A minibinder against a toxin from Candidatus Microthrix parvicella

A phenylalanine on a β-strand stood out in the target site, part of a toxin from Candidatus Microthrix parvicella, because both a strand and a helix of the 94-residue starting binder met it. All structures and binding effects described here were predicted by computation, and none was measured.

Target sequence: MTGPRYELVPAALRHHIDIDDTLHAIDKALSEFHLDAEPPRRPHDRVLVIGPDRSGLLLEVVHIPTDTAYRVIHSMRLRPGTRAKYL

Starting binder: DKNKDKVIVKIELIKEGPDKLIIRFRTNKGKSLKVILRGMDQKKFEKLKKALKGYNIVKDTKNILTLSEIYKNEKEAEKGEQKIIKIAVKIRDQ

Backbone model:
Amino acid sequence: MTGPRYELVPAALRHHIDIDDTLHAIDKALSEFHLDAEPPRRPHDRVLVIGPDRSGLLLEVVHIPTDTAYRVIHSMRLRPGTRAKYL
Amino acid sequence: DKNKDKVIVKIELIKEGPDKLIIRFRTNKGKSLKVILRGMDQKKFEKLKKALKGYNIVKDTKNILTLSEIYKNEKEAEKGEQKIIKIAVKIRDQ
């Protein structure tokens, strides 16, 4: 078993996106934005993903890469503000 | 130096493999941003080069376009970076 390990924190579950849809969006990402840390407010580098769920609906997903896994901290339907900023 | 507050952004657009474009933004203030777009074939990359002809081109090869742009502050640089990203996304989605 060599697939990536992941962790969803409570904040990633707030908008009730199925974990498999979140993982699909990461796996099939159309756009990835690798954002540098901004301490102290944002102490870690992050990756913002825009990608489809299993039905093709676009999600915005944010994760923090770690040495052994990536940590999903945000997953929800793509918001108009995010679309306007990045698309 | 009156240009000390200006932000110089180096933009490297790198076509990688059959469908991937990597865009790297680096500033003279130490900030960087990397964007990976999928769905960008060579034909679309060539269209992107044409759309960016008005920028300051410092390198242009089959798989690499490098631009250098000067903005008056970081807010304007962020808007400039977003504009380049949106142009690339629009072409990808054609």
């Amino acid at each position: 078993m060599t697939g990536p390990r992941y962790e969803l924190v409570p904040a990633a579950l707030r908008h009730h996106i199925d974990i498999d849809d979140t993982l699909h969006a990461i796996d099939k990402a159309l756009s990835e934005f690798h954002l540098d840390a901004e301490p102290p407010r944002r102490p870690h580098d992050r990756v913002l993903v825009i990608g489809p769920d299993r039905s093709g609906l676009l999600l915005e997903v944010v994760h923090i890469p770690t040495d052994t896994a990536y940590r999903v901290i945000h997953s929800m339907r793509l918001r108009p503000g995010t679309r306007a900023k990045y698309l | 130096d009156k240009n000390k507050d200006k932000v110089i952004v180096k933009i490297e657009l790198i076509k990688e493999g059959p469908d991937k474009l990597i865009i790297r933004f680096r500033t003279n203030k130490g900030k960087s941003l990397k964007v990976i777009l999928r769905g960008m074939d060579q034909k679309k990359f060539e269209k992107l080069k044409k759309a960016l002809k008005g920028y300051n081109i410092v390198k242009d090869t089959k798989n690499i376009l490098t631009l250098s742009e000067i903005y008056k502050n970081e807010k304007e640089a962020e808007k400039g970076e977003q504009k380049i990203i949106k142009i690339a996304v629009k072409i990808r989605d054609q």

The binder's third strand paired with the target through backbone hydrogen bonds, running from target Leu30 to Asp36. Its second helix lay against target Phe33 and reached Ala84, Lys85 and Leu87. Every replacement was made in the binder, and each candidate was compared with the reference, the best design up to that point.

The prediction for S32Q+Q82K was that binding held about steady. On the strand, Gln32 lost the hydrogen bonds that serine had made to target Asp36, and on the helix, Lys82 only grazed target Lys85. New packing of binder Ile36 against target His34 may have compensated. The starting design remained the reference.

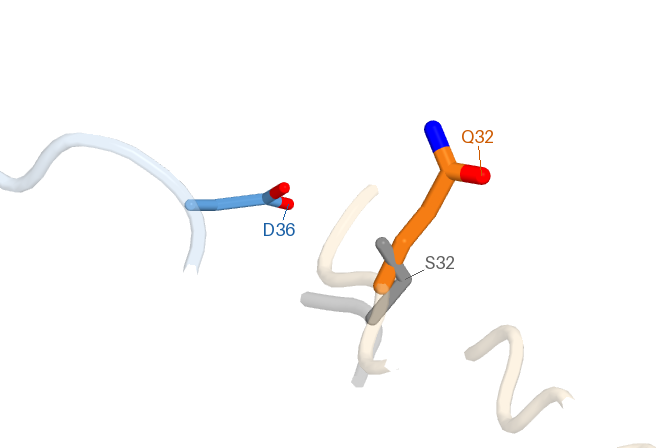
S32Q is shown with the old side chain in gray, the new one in orange and target Asp36 in blue. Dashes in these pictures mark polar contacts in a single prediction; only those that persist from model to model count as bonds in the text.

If made, S32I+Q82D+R92H would probably compromise binding severely. No reliable complex emerged, so the new contacts were unknown. Isoleucine lacked the hydroxyl that had faced target Asp36, and histidine was perhaps too short to replace the hydrogen bonds from helix residue Arg92 to target Leu30 and Ser31.

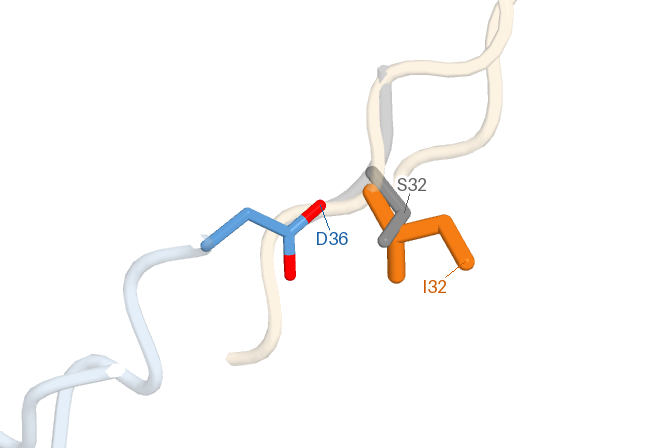
S32I is laid onto the earlier design's pose beside target Asp36.

K34E+V35N+I36N was a large predicted loss for binding. The original strand residues had rested against target His34, Phe33 and Glu32, respectively, whereas the candidate could not be placed with confidence. Exchanging two β-branched, hydrophobic residues for asparagine plausibly weakened both the strand and its packing.

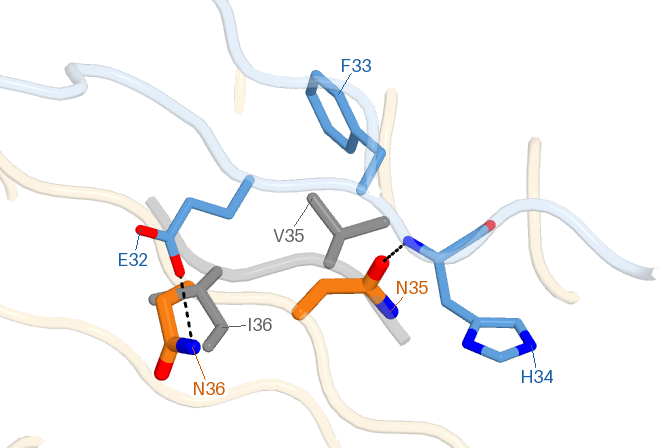
I36N and V35N are shown with target Glu32, Phe33 and His34.

Computed affinity following K34E+I85V turned out lower. Binder Glu34 kept the backbone pairing and packing with target His34, and Val85 on the helix still met target Phe33, so the contacts did not explain the decline. Added negative charge near target Glu32 and Asp36 was one possible cause.

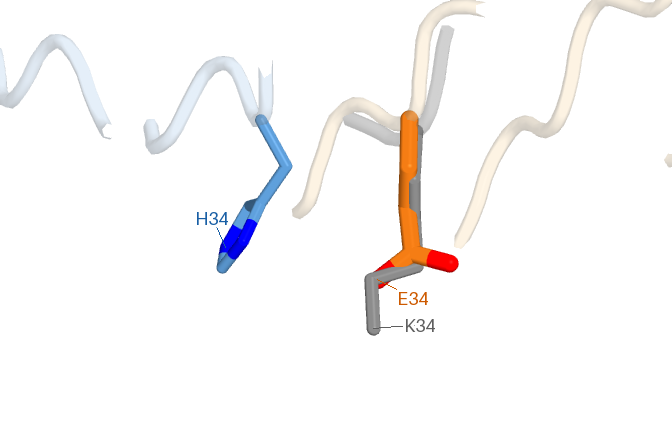
K34E is shown beside target His34.

If tested, L33Q+R92I was expected to fall far behind the reference. Its binding mode was unresolved. Binder Leu33 had only brushed target His34 and Leu35 and may have mainly supported the fold, while isoleucine at position 92 could not supply arginine's side-chain hydrogen bonds.

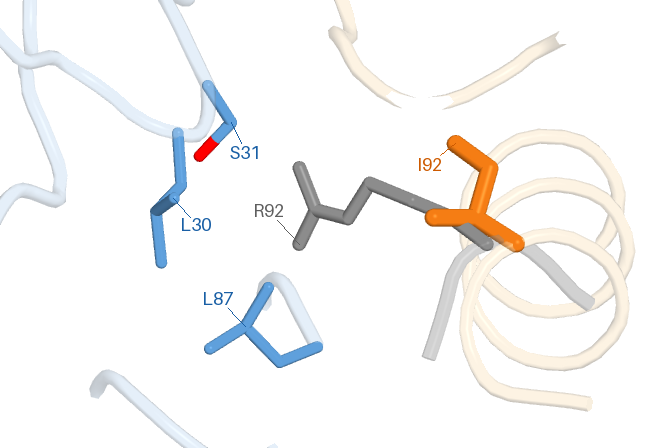
R92I is shown with target Leu30, Ser31 and Leu87.

For R38L+E78D, the conclusion was that modelled binding deteriorated. Leu38 preserved the binder strand's backbone bond to target Leu30 but gave up the salt bridge to target Glu32, and binder Ile36 shifted its packing from Glu32 to His34. Helix position 78 made no lasting contact either way, which made the arginine's removal the likelier cause.

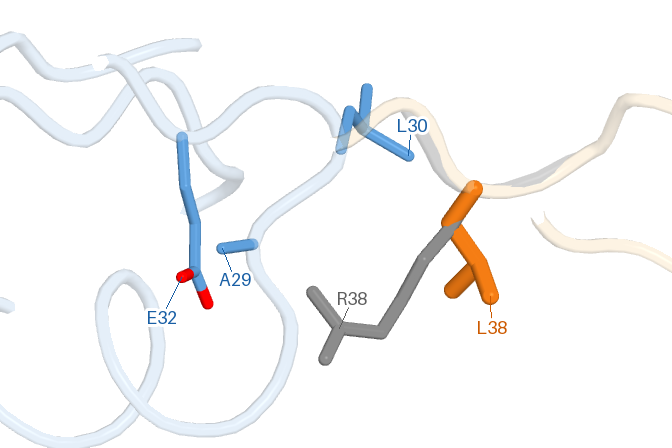
R38L is shown with target Ala29, Leu30 and Glu32.

Making S32T+I85T was predicted to improve binding. Binder Thr32 retained the hydrogen bonds to target Asp36, and Thr85 still lay against target Phe33. These unchanged contacts left the gain unexplained, although threonine's preference for strands may have helped at position 32. Both replacements entered the reference.

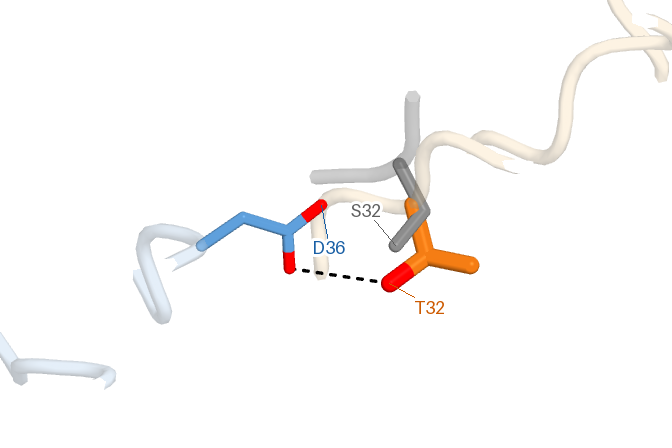
S32T is shown beside target Asp36.

L33F+L37F amounted to a heavy loss for predicted binding. Binder Leu37 had sat against target Ser31, with Leu33 at the margin of the interface, and no dependable arrangement was found afterward. The bulkier rings may have crowded the pairing strand.

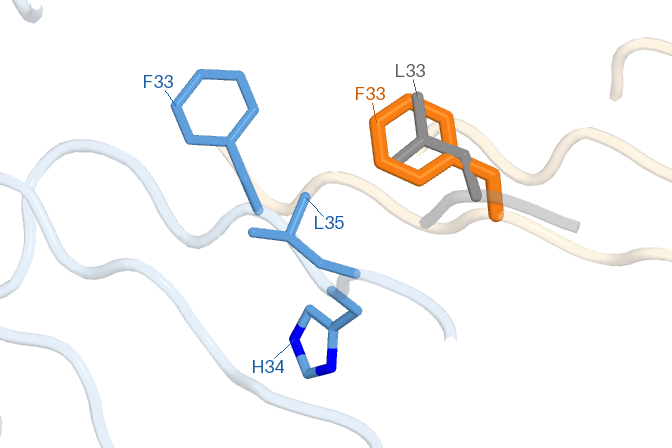
L33F is shown with target Phe33, His34 and Leu35.

Predicted affinity after K31W+L37R came out much lower, again without a credible complex. Binder Lys31 had made only glancing contact with target Asp36. Tryptophan removed a positive charge near that acid, while arginine put a long, charged chain where leucine had packed against target Ser31, and either could have been disruptive.

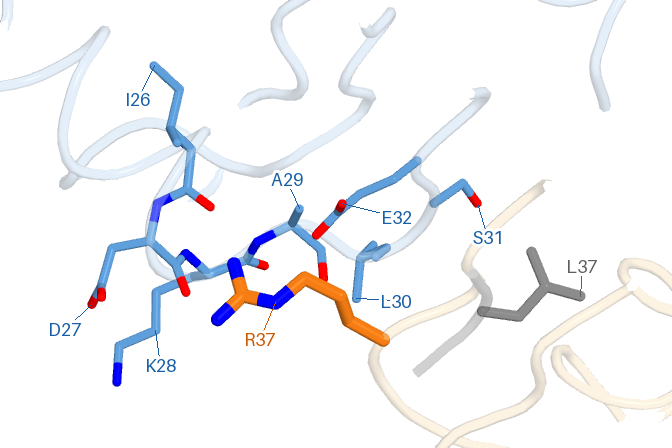
L37R is laid onto the earlier design's pose near target residues Ile26 to Glu32.

In a test, K34R+L37V+R92G would be expected to trail the reference by a wide margin. The replaced residues had engaged target His34, Ser31 and Leu30, and their successors could not be reliably located. Glycine at 92 was a natural suspect, since it removed a bonding side chain and tends to loosen helices, but its effect was not isolated.

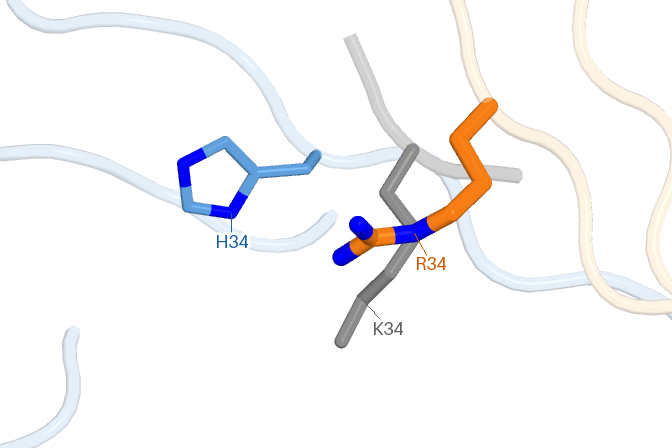
K34R is shown beside target His34.

The computed result for L13I+T66V+Q82Y was that binding improved. Binder Gln82 had scarcely reached target Lys85 in the reference, whereas Tyr82 packed against target Phe33 and Tyr86. A ring joining these aromatic residues offered a plausible explanation, though positions 13 and 66, on strands with no steady target contact, might have helped through the fold. All three replacements were carried forward.

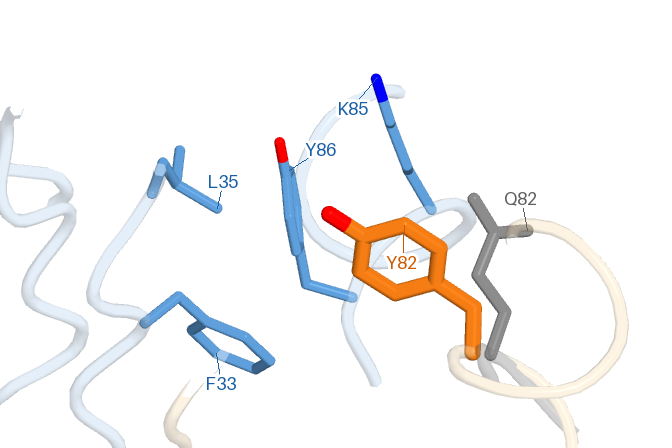
Q82Y is shown with target Phe33, Leu35, Lys85 and Tyr86.

Introducing K34E+R92N was predicted to impair binding greatly, and it left the binder's placement uncertain. The charge beside target His34 was again reversed, and asparagine probably lacked the reach that had let binder Arg92 bond to target Leu30 and Ser31.

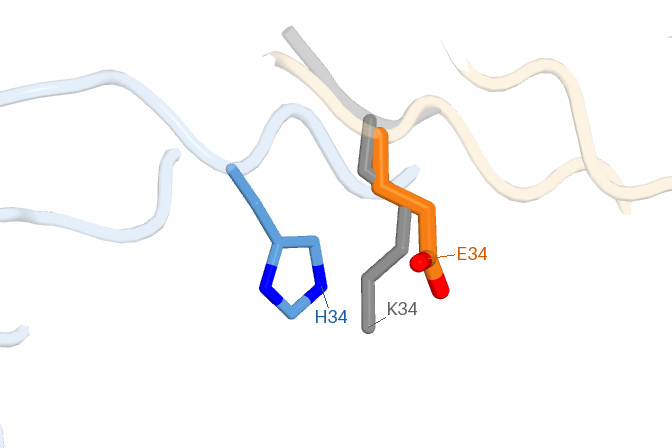
K34E is laid onto the earlier design's pose beside target His34.

K15F+G39L+I64T was a major loss for modelled binding. None of these positions had made steady contact with the target, so the contacts could not explain why no convincing complex formed. Binder Gly39, in the loop just after the pairing strand, may have allowed a backbone shape unfavorable to leucine.

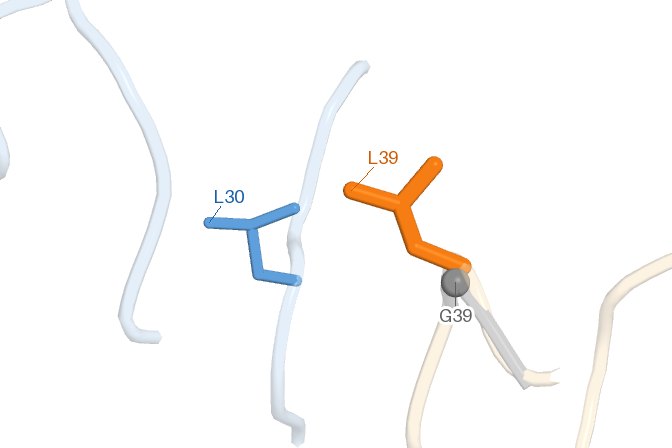
G39L is laid onto the earlier design's pose near target Leu30.

Computed affinity with K15F+E81M turned out higher. Neither position, on the binder's first strand and second helix respectively, held a target contact before or after, so any benefit was presumably indirect. The result also suggested that K15F alone had not caused the preceding loss. The pair joined the reference.

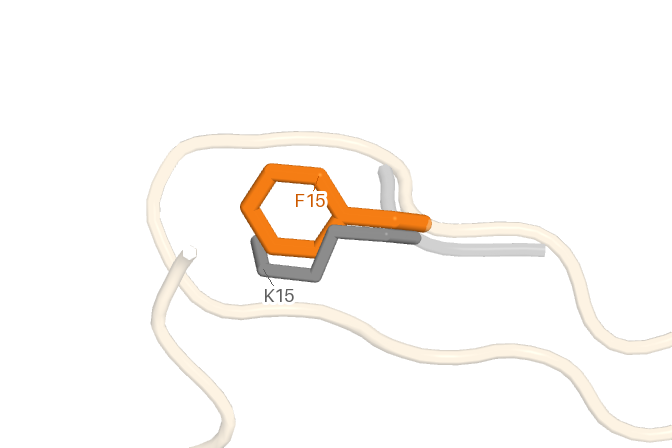
K15F is shown with no target residue close enough to be drawn.

If tested, K31S+I36Q was expected to finish far behind the reference. Binder position 31 still only skimmed target Asp36. Gln36 kept the backbone bond to target Glu32 but lost isoleucine's packing against it, suggesting that strand pairing needed side-chain support here.

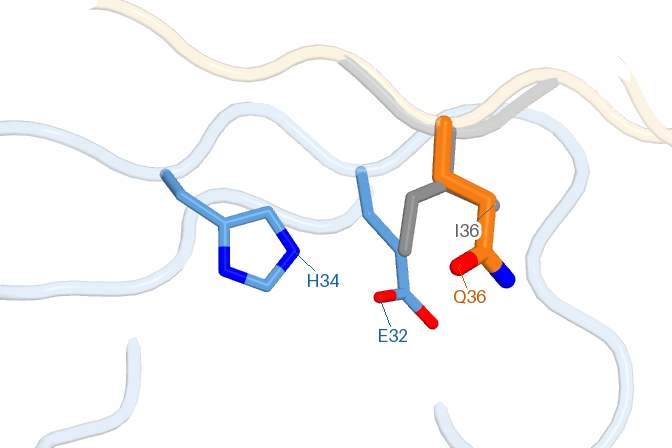
I36Q is shown with target Glu32 and His34.

The prediction for L37V+V89A was that binding deteriorated. Binder Val37 no longer packed against target Ser31 and only brushed Leu30, while Ala89 on the helix hardly reached target Leu87. A salt bridge from binder Arg38 to target Glu32 and packing of binder Lys86 against target Tyr86 appeared, but seemingly did not offset the shorter side chains.

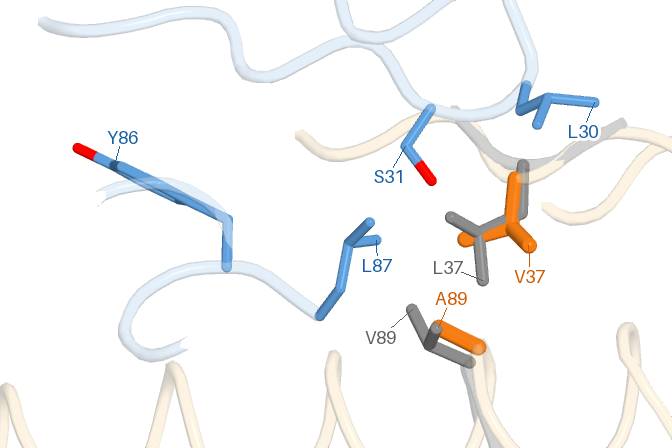
L37V+V89A is shown with target Leu30, Ser31, Tyr86 and Leu87.

The best design overall therefore carried L13I+K15F+S32T+T66V+E81M+Q82Y+I85T. It had a confidently modelled interface and was predicted to bind far better than the starting binder.

Final binder: DKNKDKVIVKIEIIFEGPDKLIIRFRTNKGKTLKVILRGMDQKKFEKLKKALKGYNIVKDTKNILVLSEIYKNEKEAEKGMYKITKIAVKIRDQ

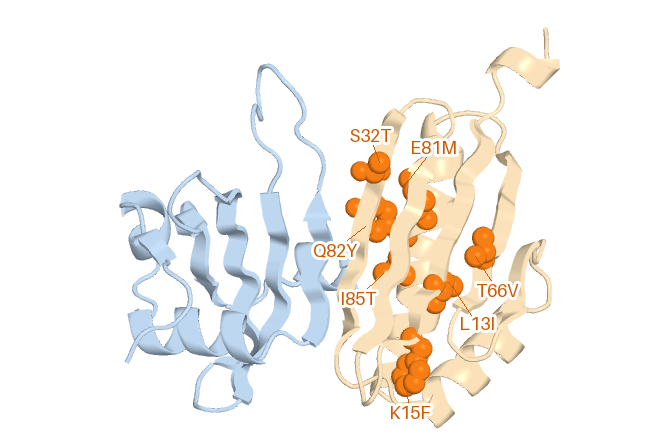
The whole final complex is shown with the target in pale blue, the binder in pale orange and the side chains that differ from the start as orange spheres.

Taken together, the predictions favored a binder strand paired with target Leu30 to Asp36 and supported by its side chains. On the binder, this meant a small hydroxyl residue, Thr32, for target Asp36, Lys34 against target His34, and aliphatic Val35, Ile36 and Leu37 against target Phe33, Glu32 and Ser31. Binder Arg38 was also retained, although in the final model it bonded to and packed against target Leu30 without the salt bridge to Glu32.

On the binder helix, they favored aromatic Tyr82, which finally lay against target Lys85 and Tyr86, and compact Thr85 against target Phe33. Binder Lys86 bonded to the backbone of target Ala84, Val89 gave hydrophobic cover to target Leu87, and the long Arg92 reached target Leu30 and Ser31. Candidates fared worse whenever they replaced binder Leu33, Leu37 or Arg92, made position 34 acidic or made position 36 polar. Because replacements always came in groups, these preferences remained inferences about the individual positions.